The helical face of this DUF1127 domain-containing protein from Mesorhizobium sp. poses a mixed chemical problem. Aliphatic and aromatic side chains lie among arginines and a lysine, so a binder has to cover nonpolar surface while accommodating positive charge nearby.

Target sequence: MSAAQRAKHLDERGLRLAISVIELWISISASRLGYWRDLGMSDEKIRIRLGLLHTDHHTMVDTYERRFGELPRRPLGSVVTSGAF

Starting design, a 94-residue minibinder: MSEEKKEYLKMSREELVEKVYKEAEKALMEIAFSPLGKKFFKGKGGKKSIKEIKKIFKIIESIEGFSNETLADVIIYLKDLEKKVKELSKKLEQ

Modelled complex:
């Protein structure tokens, strides 16, 4: 089941958690892009995964807004990174 | 030493790091998207779920200091965590 399909079946709080987790994961992944490269992880693979995560994130936030009429609040906090894409 | 760990120790550091990244993502998504997510936030399970999510993020933040042996141990831990979450999710759907 895709992230988009799972997002439709989560309640409001569950969807907020999932959005928060994806945002934090994107933030950590993006902030460590140079480090992942230095450890030997392929830049291309990381960028592809970050792109997929951004697509899932966009879909989930859109789904939340359509279902509940507001932007989601994040139980794990909202993270802003300068290196995120 | 388990046979699975022996196989991971044959891998390059690049392969180990990539697998840690993949397994961390899988475990995080399983916790966040499972039916357990609802119960994890409303009860004692919720504190444990948040604790496990934070532990995964700490692992990733600390990954540069891990030996290849530690990376192998982390991979096994993350795979077991994903499996455990899936099993608990099935029980809660009864």
């Amino acid at each position: 089941m895709s992230a988009a399909q799972r997002a439709k079946h989560l309640d409001e709080r569950g969807l907020r958690l999932a959005i928060s987790v994806i945002e934090l994961w994107i933030s950590i992944s993006a902030s460590r892009l140079g480090y992942w490269r230095d450890l030997g992880m392929s830049d291309e693979k990381i960028r592809i995964r970050l792109g997929l995560l951004h697509t899932d994130h966009h879909t989930m936030v859109d789904t939340y807004e359509r279902r509940f009429g507001e932007l989601p609040r994040r139980p794990l906090g909202s993270v802003v990174t300068s290196g995120a894409f | 030493m388990s046979e699975e760990k022996k196989e991971y120790l044959k891998m390059s550091r690049e392969e180990l790091v990539e697998k840690v990244y993949k397994e961390a993502e899988k475990a995080l998504m399983e916790i966040a998207f499972s039916p357990l997510g609802k119960k994890f936030f409303k009860g004692k399970g919720g504190k444990k779920s948040i604790k496990e999510i934070k532990k995964i993020f700490k692992i990733i933040e600390s990954i540069e200091g891990f030996s290849n042996e530690t990376l192998a141990d982390v991979i096994i831990y993350l795979k077991d965590l994903e499996k455990k979450v899936k099993e608990l999710s099935k029980k809660l759907e009864q």

All structures and outcomes here are computed from a structural model, so they are plausible but unverified. Each candidate mutates the parent sequence, the best binder design so far, and only improvements carry forward.

## Candidate 1: M29N

M29N gives a far poorer predicted binder. Met29, in binder helix 2, rests against target Ile22 and Trp25, and the mutant has no reliable placement on the target. A short, polar amide probably cannot replace methionine's flexible cover over these nonpolar residues.

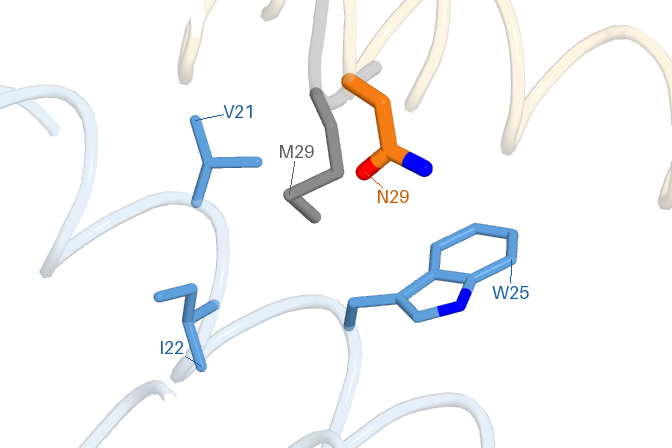
M29N beside target Val21, Ile22 and Trp25, with the old side chain gray, the new one orange and target residues blue. Only one of the repeated predictions is pictured each time, with dashes for its possible hydrogen bonds; the text counts only contacts that most of the models share.

## Candidate 2: K54M

With K54M, the design is a better predicted binder and becomes the parent sequence. Lys54 in binder helix 3 has no steady partner, whereas methionine grazes target Val80. Binder Phe33 also loses contact with target Ala18. Removing a charge near nonpolar surface may help, though so light a touch explains little.

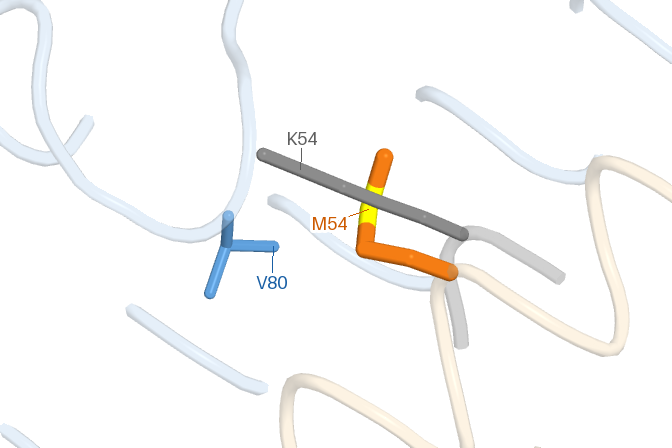
K54M beside target Val80.

## Candidate 3: F66Y

The F66Y mutant is a much poorer predicted binder. Phe66 lies in a binder loop without a lasting target contact, yet adding a hydroxyl leaves the binding arrangement uncertain. The contacts do not explain this; the binder's own packing may suffer.

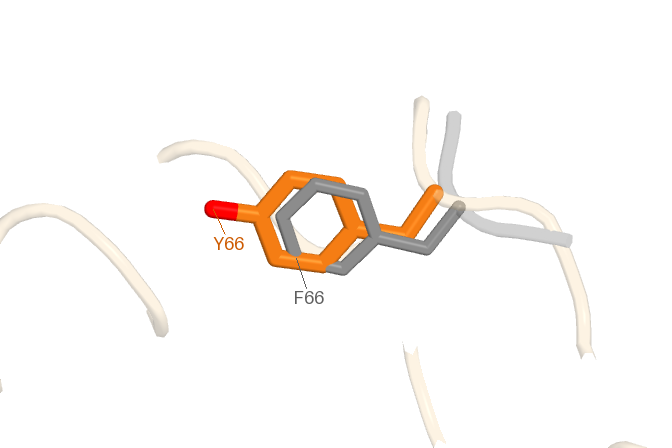
F66Y, with no target residue close enough to draw.

## Candidate 4: E14L and P35N

Together, E14L and P35N make a better predicted binder, and both are kept. In binder helix 2, Glu14 touches target Leu39, while leucine reaches Gly40 and Met41 as well. Binder loop position 35 stays off the interface, and binder Glu25 gains a hydrogen bond to target Trp25. Leucine plausibly suits its nonpolar patch better than a carboxylate does, but neither mutation is tested alone.

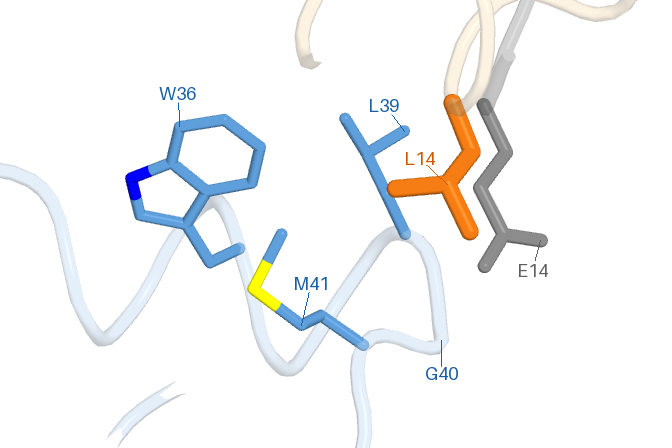
E14L beside target Trp36, Leu39, Gly40 and Met41.

## Candidate 5: L28K

L28K yields a poorer predicted binder. Leu28 in binder helix 2 lies against target Val21 and Trp25, and lysine retains only the tryptophan. The likely cost comes from trading a branched hydrocarbon for a slender chain that brings a compact charge near nonpolar surface.

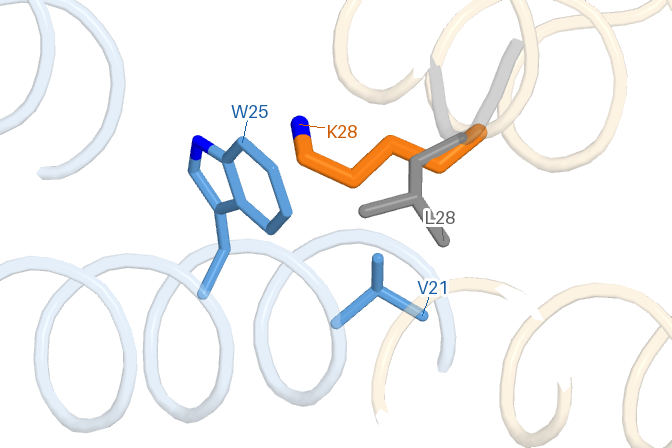
L28K beside target Val21 and Trp25.

## Candidate 6: E18R and E64A

Combining E18R with E64A produces a far poorer predicted binder. Glu18 in binder helix 2 touches target Met41 and forms a salt bridge with Lys45; arginine instead meets target Trp36 and puts like charge near Lys45. In binder helix 3, Ala64 keeps the contact with target Tyr35 but gives up glutamate's salt bridge to Arg32.

Losing both charge pairs probably outweighs a new one between binder Glu25 and target Arg49, although each mutation's share is unknown.

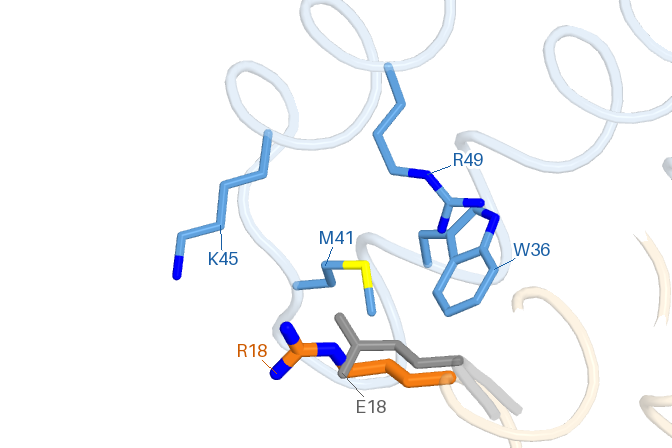
E18R beside target Trp36, Met41, Lys45 and Arg49.

## Candidate 7: L28R

L28R leaves predicted binding about the same, so leucine stays. Arginine preserves the contacts with target Val21 and Trp25. Elsewhere, binder Met54 gains target Leu24, while binder Ala32 and Phe33 lose target Val21 and Ala3, respectively. Arginine's flat, delocalized charge may sit beside an aromatic ring more comfortably than lysine's does.

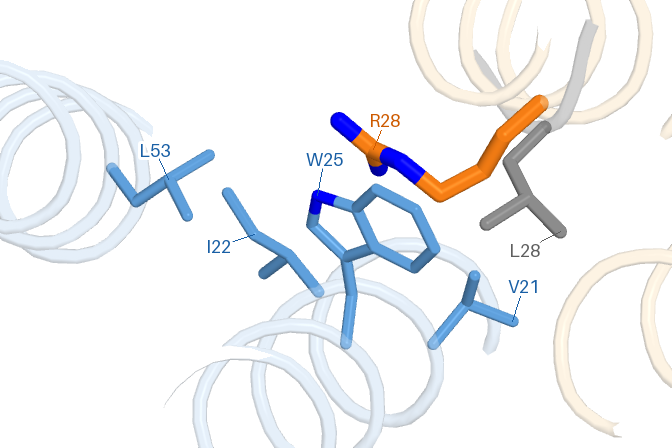
L28R beside target Val21, Ile22, Trp25 and Leu53.

## Candidate 8: R13Q and L28D

The candidate carrying R13Q and L28D is a much poorer predicted binder. In the parent's helix 2, Arg13 hydrogen-bonds to target Tyr35 and touches Leu39, while Leu28 covers target Val21 and Trp25. The mutant cannot be positioned with confidence. A short carboxylate on nonpolar surface is a likely liability, but losing the arginine may matter too.

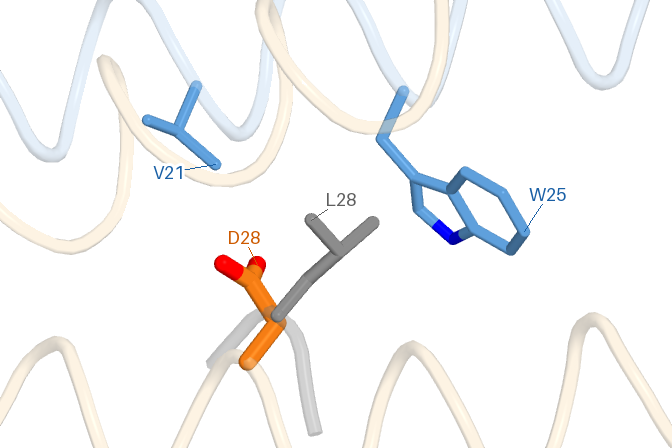
L28D, laid onto the earlier design's pose, beside target Val21 and Trp25.

## Candidate 9: F33V

F33V gives a comparable predicted binder and is not kept. Phe33 in binder helix 2 touches target Ala3, Arg6, Leu10, Ala18 and Met60. Valine retains only Arg6, while binder Met29 picks up target Ala3. The ring's broad reach apparently contributes less than its contacts suggest.

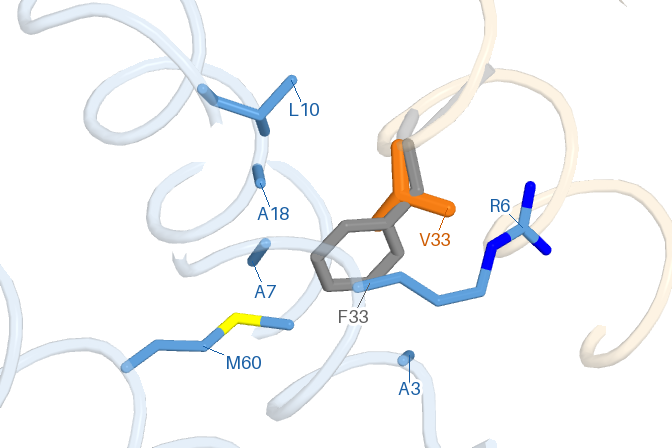
F33V beside target Ala3, Arg6, Ala7, Leu10, Ala18 and Met60.

## Candidate 10: E25N and K39S

Introducing E25N and K39S makes a better predicted binder, which becomes the parent sequence. In binder helix 2, Asn25 lies against target Trp25 and hydrogen-bonds to it, just as glutamate does. Binder loop position 39 has no steady partner before or after. A neutral amide may be cheaper to bury beside the indole, but the contacts neither explain the gain nor separate the mutations.

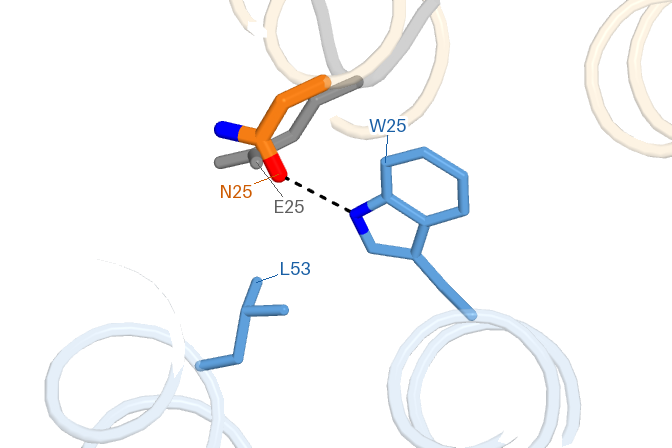
E25N beside target Trp25 and Leu53.

## Candidate 11: L14A and V17W

With L14A and V17W, the design is a poorer predicted binder. Both sit in binder helix 2. Shrinking Leu14 keeps target Leu39 but releases Met41, while enlarging Val17 adds target Trp36 to its contacts with Tyr35 and Leu39. The lost cover, crowding by the indole, or both could be responsible.

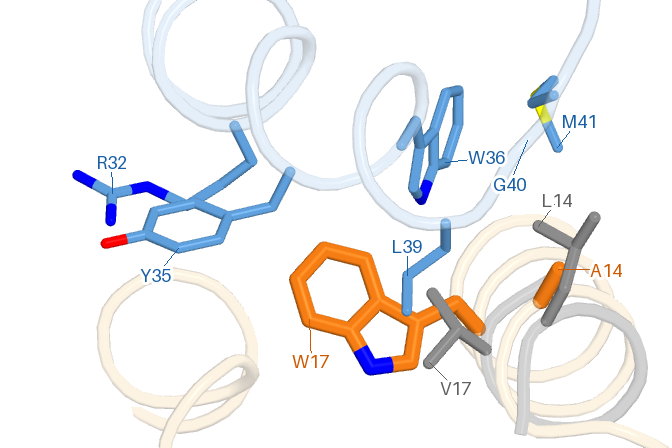
V17W and L14A beside target Arg32, Tyr35, Trp36, Leu39, Gly40 and Met41.

## Candidate 12: A32I

A32I produces a better predicted binder and carries forward. Ala32 in binder helix 2 meets target Ala18 and Val21; isoleucine holds both and extends to Ile22, probably filling spare nonpolar space. Binder Phe41 and Ile50 also gain target Phe85. At target Trp25, binder Ile56 comes into contact, while binder Asn25 keeps only its hydrogen bond.

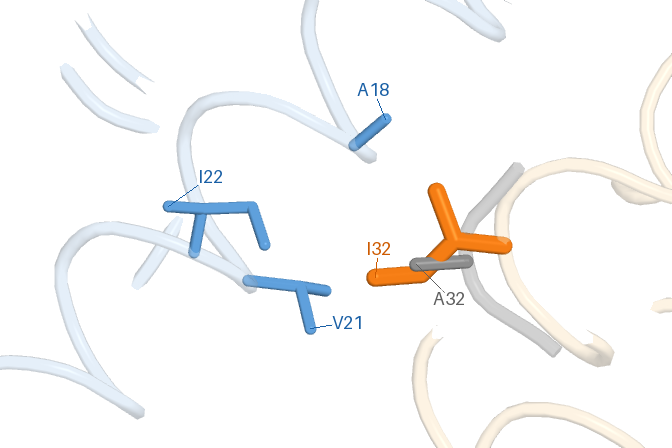
A32I beside target Ala18, Val21 and Ile22.

## Candidate 13: I50L

After I50L, predicted binding is essentially unchanged, and the parent sequence stands. Ile50 in binder helix 3 touches target Leu17 and Phe85, whereas leucine meets Val79. Target Phe85 also exchanges binder Phe41 for Met54 and Phe57, suggesting that nonpolar contact is redistributed without net benefit.

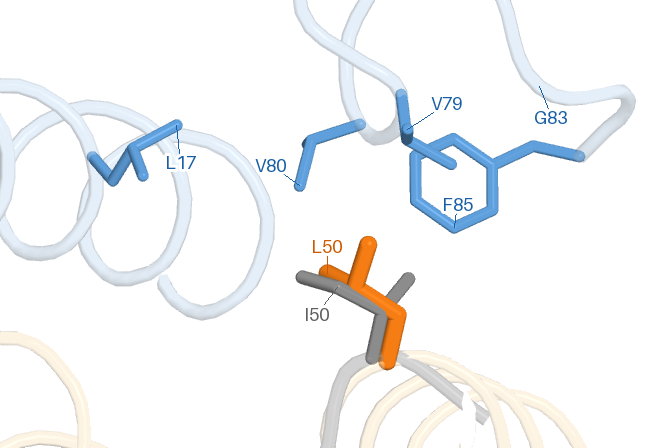
I50L beside target Leu17, Val79, Val80, Gly83 and Phe85.

## Candidate 14: M11L

The M11L mutant is neither a better nor a poorer predicted binder, and is set aside. Neither side chain at this binder loop position steadily engages the target. Binder Phe40 loses target Leu17 at no evident cost.

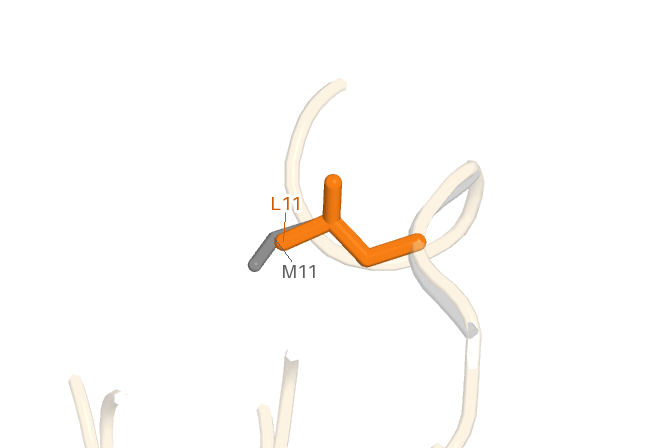
M11L, with no target residue near enough to show.

## Candidate 15: L28K

On the current parent sequence, L28K gives a far poorer predicted binder. This time lysine keeps both of leucine's partners, target Val21 and Trp25. Target Trp25 loses binder Ile56 and regains packing with Asn25, and binder Phe57 reaches target Val21. Because the penalty appears even with both partners retained, partial burial of lysine's charge seems a likelier cause than lost contact alone.

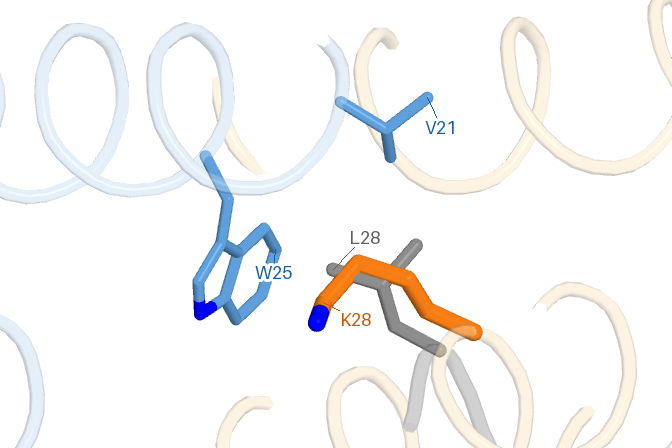
L28K in the later parent sequence, beside target Val21 and Trp25.

## Candidate 16: L36P

L36P results in a similar predicted binder and is not adopted. Leu36, in a binder loop, has no stable target partner, while proline touches target His9. Binder Phe40 and Phe41 lose target Leu17 and Arg13, respectively, which may cancel any gain.

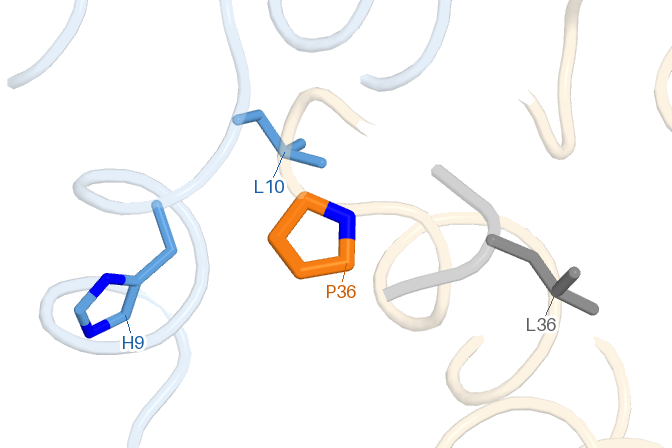
L36P, with the old binder laid onto the new pose, beside target His9 and Leu10.

## The resulting design

Candidate 12 is the best overall. It carries E14L, E25N, A32I, P35N, K39S and K54M, and is a far better predicted binder than the starting design, with a confidently modelled interface.

Final sequence: MSEEKKEYLKMSRLELVEKVYKEANKALMEIIFSNLGKSFFKGKGGKKSIKEIMKIFKIIESIEGFSNETLADVIIYLKDLEKKVKELSKKLEQ

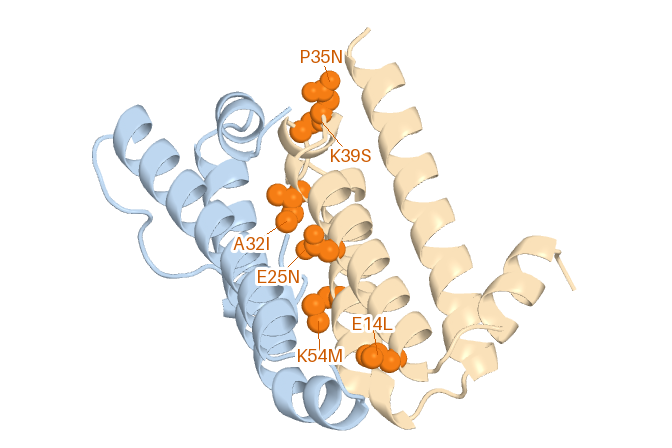
The final complex, with the target pale blue, the binder pale orange and side chains that differ from the start as orange spheres.

## What this target wants

The predictions favor nonpolar cover over target Ala18, Val21, Ile22 and Trp25, supplied by binder Leu28, Met29 and Ile32. Binder Tyr21, Phe57 and Ile60 also surround Trp25, though none is varied here. Methionine is preferred to lysine at binder position 54.

On the evidence of paired mutations, the predictions also favor a neutral hydrogen-bonding residue at binder position 25, medium-sized aliphatics at 14 and 17 near target Leu39, and glutamates at 18 and 64 facing target Lys45 and Arg32. Binder positions 11, 33, 36 and 50 tolerate the replacements tried.

The predictions argue against binder Asn29, Tyr66 and Lys28, although arginine is tolerated at 28. They also disfavor R13Q with L28D, L14A with V17W, and removing the glutamates at 18 and 64 together.